# Tuning a minibinder against a ChsH2 zinc ribbon protein

The target is a ChsH2 rubredoxin-like zinc ribbon domain-containing protein from Thermoproteaceae. The site is an exposed β-strand edge with a neighbouring sheet face and loops, and the binder is a 90-residue miniprotein. All structures and binding effects here are computed, with none measured.

Target: MSLRRYLAEGRLVGSRCRRCGYGYFPPAPRCPNCRGPVDLVDIPKRGVVLTYSTVYVSNGRFKTPYTVAIAKFGDFQLPGYVEAEKIEIGDEVVWEVGQTGSGETWYVFKRV

Starting binder: GIKTLIFSLNVDGNLIKVKHNYDEKEPISPAFFFKFEKDGKEKLGAFLIDPKDKSAFFASGMKLDTNSPEFKKLSKKQKQRAKDIYKMLQ

Co-folded model of the target and the binder:
């Protein structure tokens, strides 16, 4: 159930419950609603911004502020860092896999 | 209309300030990632926000406190989401 393993392959995956039919993120071995069995599925590439936040952290290590959004890709809702100067609720984004400042593989959202 | 919720948290000595923008008619309990430093190592944390209660819950890479008042206020779905986010950060 390693999200990071799939990211290393360039894939962003969620879980879909066989019983409820709902997709959710992050992937988990059991449905968070009914605990039923799940399938791993690839998350659609395009999504729509539902909310966004500007985050400030005082530790001095990271460049702040940065933007995080919740976006809906199909029936998957997930948070992601936004690599764009500005976004609004309702904007279309795509997810992409890249490297963080620490060299770790992770996903970001980019405005279309 | 669009609303902004502003709040601050102290997470393991990091002061985190958040300006959260949401649609008042469709409030969402978002989870957010943030980077912080603990014991000289970069860690990922997350928030779960409920705009209706203006409450915030976090799961650091170190600990999920299921006995906290903030966690106990969450719905069943929100609790499971917090647990899944915490596990993802391990």
């Amino acid at each position: 159930m390693s999200l990071r393993r799939y990211l290393a392959e360039g894939r962003l995956v969620g879980s879909r419950c066989r019983r409820c039919g709902y997709g959710y993120f992050p992937p988990a071995p059991r449905c968070p609603n009914c605990r039923g069995p799940v399938d791993l599925v690839d998350i659609p590439k395009r999504g729509v911004v539902l909310t966004y936040s500007t985050v400030y952290v005082s530790n001095g290590r990271f460049k702040t502020p940065y933007t995080v959004a919740i976006a809906k890709f199909g029936d998957f809702q997930l948070p992601g860092y936004v690599e764009a100067e500005k976004i609004e609720i309702g904007d279309e984004v795509v997810w992409e896999v890249g490297q963080t400042g620490s060299g770790e593989t992770w996903y970001v959202f980019k405005r279309v | 209309g669009i609303k902004t919720l502003i709040f601050s948290l102290n997470v393991d000595g990091n002061l985190i300030k958040v300006k959260h923008n949401y649609d008042e008619k469709e409030p969402i309990s978002p989870a957010f990632f943030f980077k912080f430093e603990k014991d000289g190592k970069e860690k990922l944390g997350a928030f779960l926000i409920d705009p209706k209660d203006k409450s915030a819950f976090f799961a650091s890479g170190m600990k999920l406190d299921t006995n906290s008042p903030e966690f106990k206020k969450l719905s069943k779905k929100q609790k499971q989401r917090a647990k899944d986010i915490y596990k993802m950060l391990q």

Binder strand 2 pairs with target Y52 through S58, strand 3 lies across the sheet face, and helix 2 reaches target F25 and P26. Each mutant is built on and compared with the current lead, initially the starting binder. Mutations always refer to binder positions.

## The paired strand and its surroundings

K17Y+E26K+K35P+F36Y leaves predicted binding about the same. Binder Y17 pairs with and rests against target Y56 as lysine did, while positions 26 and 36 make little or no contact. Binder P35 still meets target F62 but loses Y81 and the backbone hydrogen bond to Y66. Opposing effects could be cancelling, and none of the mutations is kept.

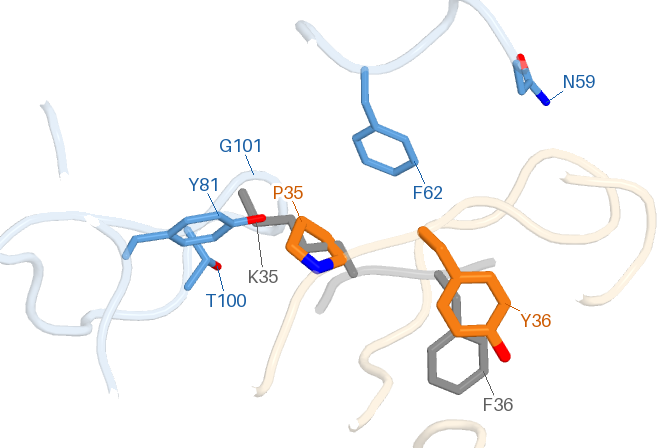
K35P and F36Y near target N59, F62 and Y81, with old side chains gray, new ones orange and target residues blue. The close-ups each come from a single predicted structure, whose polar contacts are dashed; some don't hold up in repeat predictions, and the text doesn't count them.

K76Y makes no real difference to the prediction. The lysine on helix 2 has no steady partner, whereas tyrosine hydrogen-bonds to target R35. That extra bond apparently adds little, so the starting binder remains the current lead.

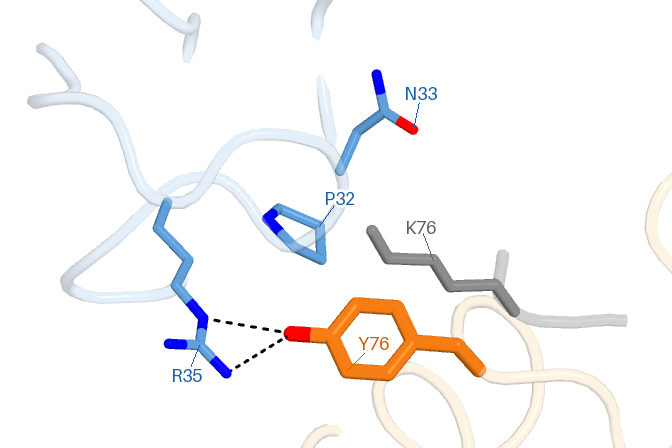
K76Y beside target P32, N33 and R35.

N14V+K17Y+I28V+F33P gives a large predicted gain and becomes the current lead. Binder V14 gives up a hydrogen bond to target N59, and binder P33 keeps target P79 while losing Y81 and W106. Binder Y17 and V28 retain their partners, target Y56 and L50/T51 respectively. These contacts don't explain the gain. Proline might help preset the local backbone shape, but no single mutation can take the credit.

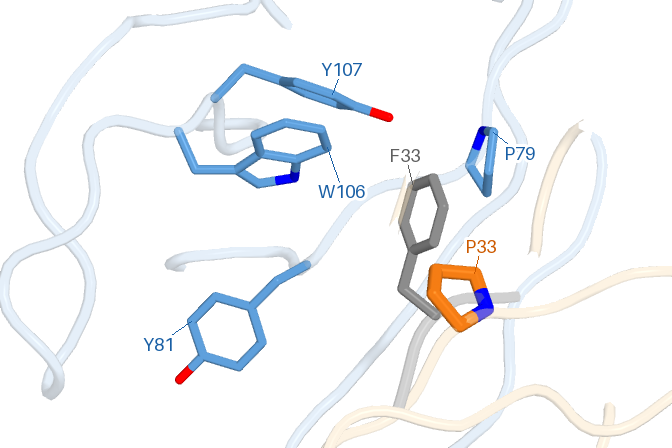
F33P with target P79, Y81, W106 and Y107.

## The sheet face

With K35P alone, the binder is much less likely to bind, by the model. Proline lies against target F62, Y66 and Y81, but the backbone hydrogen bond to Y66 disappears. Proline has no amide hydrogen and restricts strand geometry. Its earlier tolerance in combination suggests that the cost depends on context, perhaps on the proline now at binder position 33.

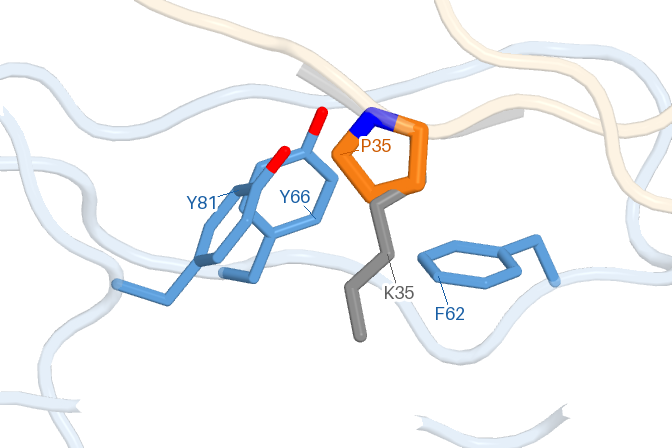
K35P among target F62, Y66 and Y81.

A31V is neutral in the model and is not carried forward. On strand 3, alanine and valine both merely graze target I70 and P79, so the added bulk seems to find nothing to fill.

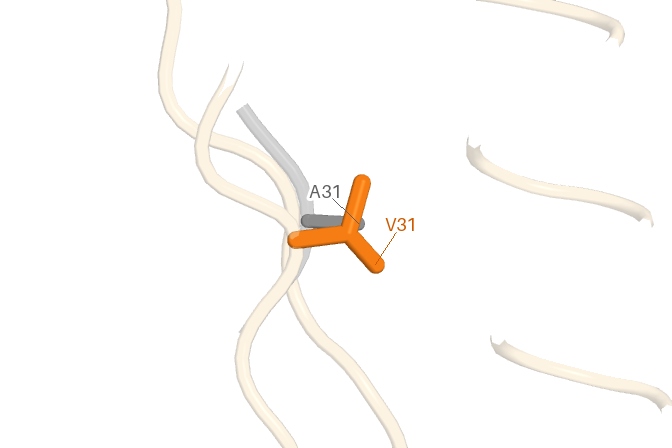
A31V, with no target residue close enough to draw.

I2Y+F32L+F34M+R81L brings a large predicted loss. The model cannot place this mutant reliably, so its contacts are unknown. In the current lead, binder I2 touches target I89, binder F32 covers target V68 and I70, and binder R81 hydrogen-bonds to target Y24 and the backbones of F25 and Q77. Leucine cannot replace those bonds, which is one plausible cause.

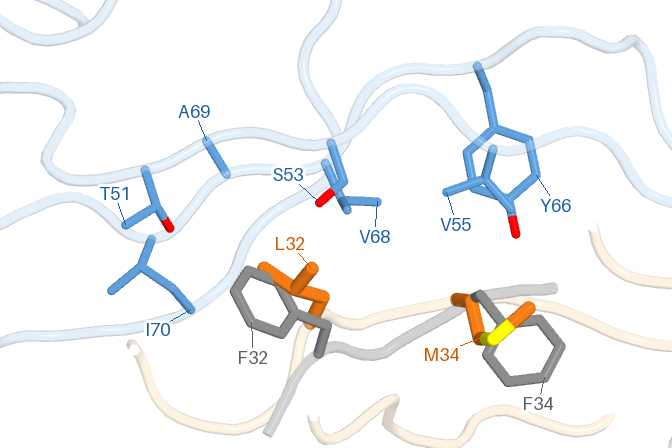
F32L and F34M near target Y66, V68 and I70.

I2S+V28N+A31Y+R81G also makes binding far less likely, by the model. Binder S2 and N28 replace hydrophobic packing on target I89, L50 and T51 with marginal contact at best, and glycine loses all of the arginine's interactions. Binder Y31 still only skims the surface. The damage may be spread over several positions.

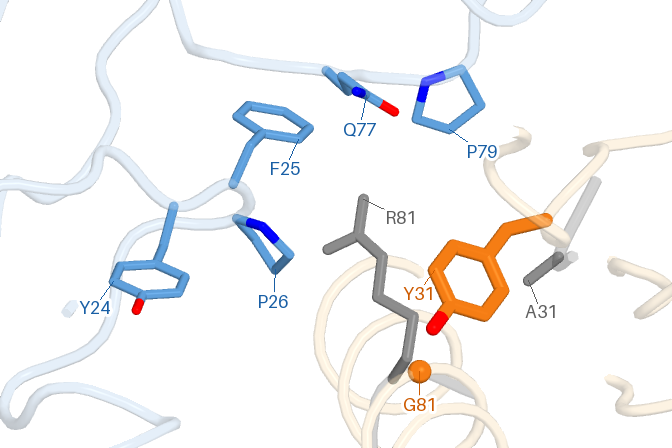
R81G and A31Y with target Y24, F25, Q77 and P79.

## Along the strand edge to the R61 loop

K19E+N21V+Y22F+F32P produces a large predicted loss. Binder E19 and V21 keep their backbone pairing with target T54 and Y52, though position 21 loses its bond to target T51, and position 22 stays peripheral. Binder P32 actually adds target Y52 and A69 to its neighbours. Consecutive prolines at 32 and 33 might strain strand 3, but this mutant doesn't isolate that.

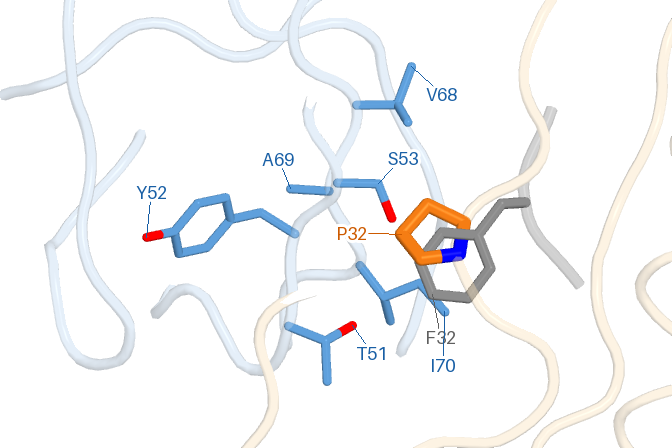
F32P against target Y52, V68, A69 and I70.

For Y17E+N21V+F36S+Q90V, the predicted loss is again large. Strand 2 stays paired with target Y56 and Y52, but binder V21 lacks the bond to target T51, and positions 36 and 90 lose their faint contacts. Strand 3 seems to shift: the backbone bond to target Y66 passes from binder K35 to P33, and binder F32 trades target I70 for V55.

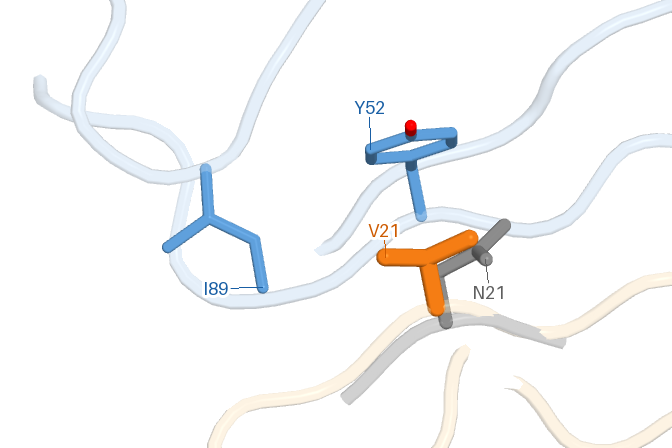
N21V, from the combined mutant, near target Y52 and I89.

N21V by itself is less likely to bind, by the model. Here valine keeps the backbone bonds to target T51 and Y52 and the packing on Y52, so local contacts offer no explanation. Elsewhere, binder E42 leaves target F62. This mutation may account for part of the two preceding losses.

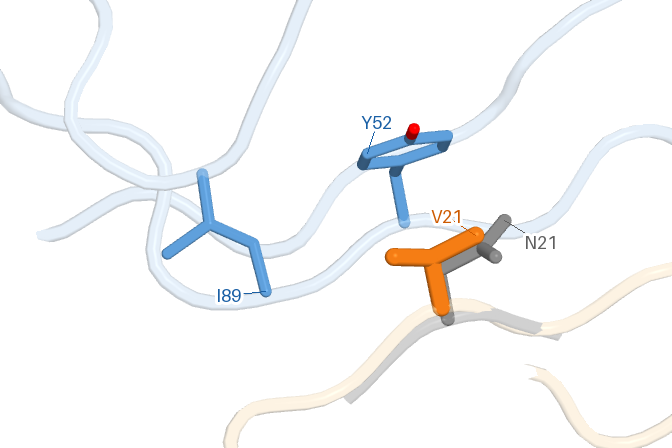
N21V alone, beside target Y52 and I89.

V18A+E37R+E42I+Q90I causes a large predicted loss, with no dependable bound structure. Binder V18 and Q90 are marginal in the current lead, but binder E37 forms a salt bridge with target R61, and binder E42 rests on target F62. Arginine at 37 would bring two positive charges together, making it a reasonable suspect.

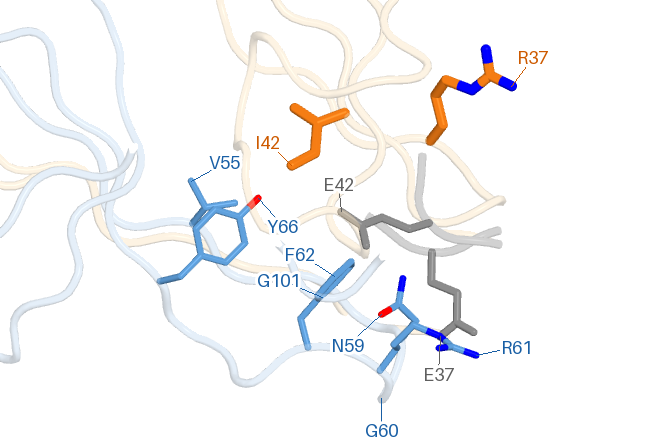
E37R and E42I laid onto the current lead's pose, near target N59, R61 and F62.

I16V comes out as a predicted loss. Both side chains reach from strand 2 to target V57, but valine is one carbon smaller and probably covers that hydrophobic neighbour less completely.

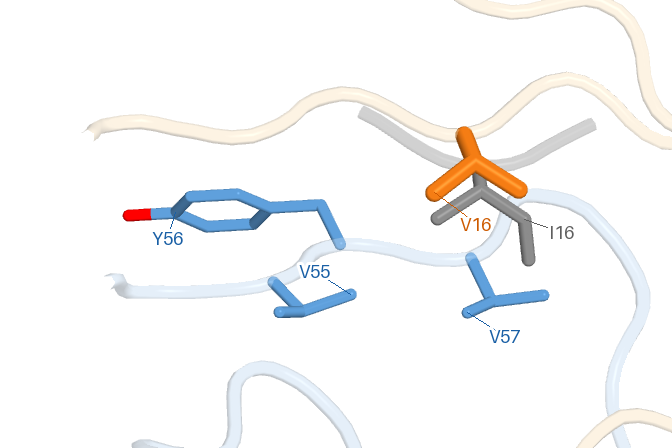
I16V opposite target V55, Y56 and V57.

E37K is enough for a large predicted loss. Lysine still lies against target R61, but the salt bridge goes, along with the backbone bond to target N59 and the packing on F62. This suggests that the loop needs a complementary charge as well as contact.

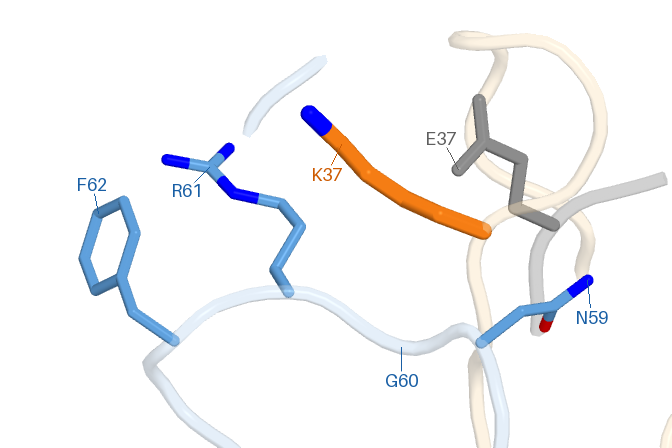
E37K at the target loop from N59 to F62.

## Helix 2 and strand 3

R81Y leaves the binder much less likely to bind, by the model. Tyrosine only brushes target I70 and P79, abandoning arginine's hydrogen bonds to target Y24, F25 and Q77. The salt bridge from binder E37 to target R61 also vanishes. Arginine's long reach and multiple donors probably matter, consistent with the losses in mutants carrying leucine or glycine here.

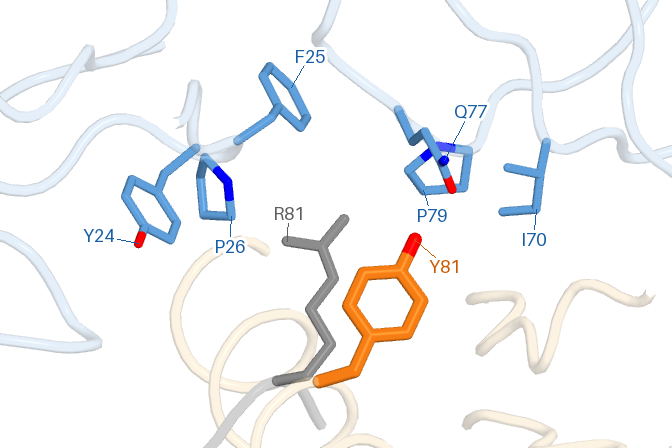
R81Y with target Y24, F25, I70, Q77 and P79.

F36Y yields a predicted gain and joins the current lead. Either ring makes only glancing contact with target V57 and F62, so direct contacts don't account for it. A hydroxyl may suit a partly exposed position, although the earlier combination containing F36Y shows no net benefit.

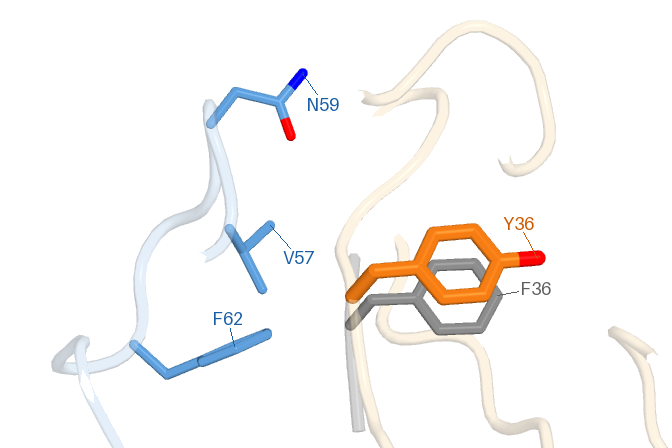
F36Y near target V57, N59 and F62.

Y22N+F32V+E42D+I85V results in a large predicted loss, and the model finds no convincing placement. Binder Y22, E42 and I85 hardly touch the target in the current lead, whereas binder F32 spans target Y52, S53, V68, A69 and I70. Shrinking that ring is a likely contributor, though the other mutations could disturb the binder's own fold.

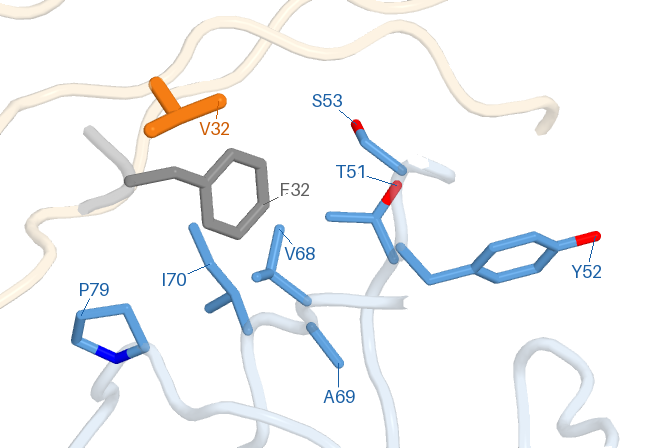
F32V with target Y52, S53, V68, A69 and I70.

With D23Q+K35N+E37K+L89S, predicted binding falls sharply. Binder K37 puts a like charge beside target R61, echoing the single mutant. Binder N35 keeps target F62 but loses Y66 and Y81, and binder S89 drops a backbone bond to target R4. Position 23 remains at the fringe.

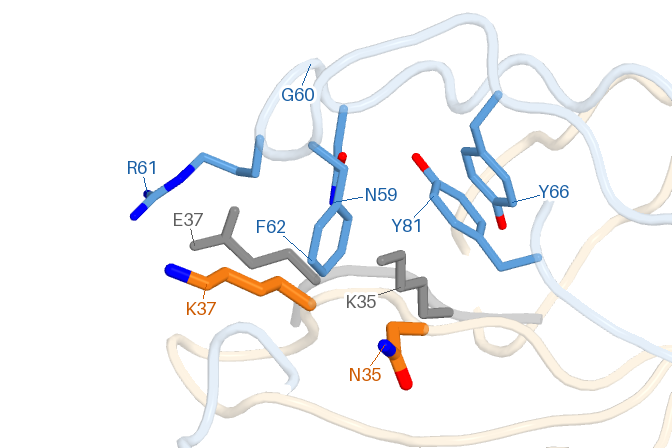
E37K and K35N near target R61, F62, Y66 and Y81.

A31Q+K35N+K41E+Q90F is far less likely to bind, by the model. Binder N35 keeps the backbone bond to target Y66 but loses lysine's packing against target F62, Y66 and Y81, suggesting that the long aliphatic chain is useful. Binder F90 also loses a backbone bond to target R4, binder E41 leaves target R61, and position 31 stays marginal, so the cause cannot be pinned down.

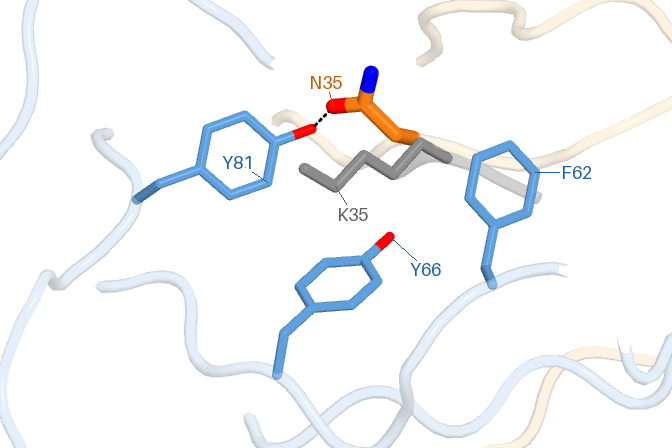
K35N among target F62, Y66 and Y81.

## What this target wants from a binder

The best design carries N14V+K17Y+I28V+F33P+F36Y. It shows a large predicted gain over the start and has a confidently modelled interface.

Final binder: GIKTLIFSLNVDGVLIYVKHNYDEKEPVSPAFPFKYEKDGKEKLGAFLIDPKDKSAFFASGMKLDTNSPEFKKLSKKQKQRAKDIYKMLQ

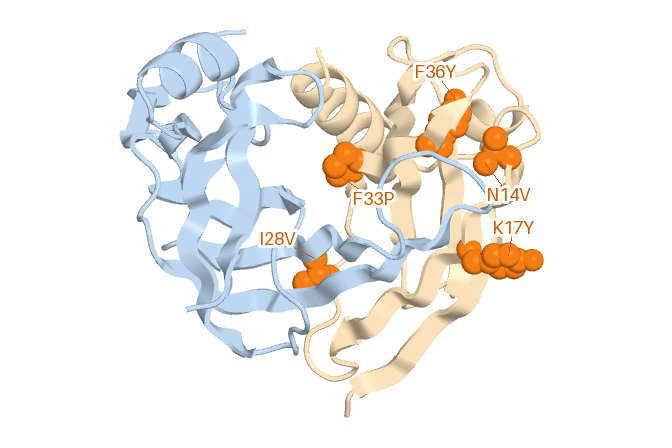
The final complex, with the target pale blue, the binder pale orange and side chains that differ from the start as orange spheres.

The predictions favor backbone pairing from binder positions 15, 17, 19 and 21 to the target's strand edge, with isoleucine preferred over valine at 16 and asparagine over valine at 21. They also favor tyrosine at binder position 36, while binder V14, Y17, V28 and P33 are supported only as a set.

The clearest side-chain preferences in the binder are an acid at 37 facing target R61, arginine at 81 bonding to target Y24, F25 and Q77, and lysine at 35 lying among target F62, Y66 and Y81. The arginine's bonds appear in earlier leads but are not among the final model's steady contacts. Combined mutants also point, less directly, to keeping phenylalanine at 32 and hydrophobic residues at 2 and 28.

The predictions argue against a positive charge at binder position 37, replacing binder R81, or adding proline at 35 once 33 is proline. Extra bulk at 31 and a new hydrogen bond from 76 bring no predicted benefit.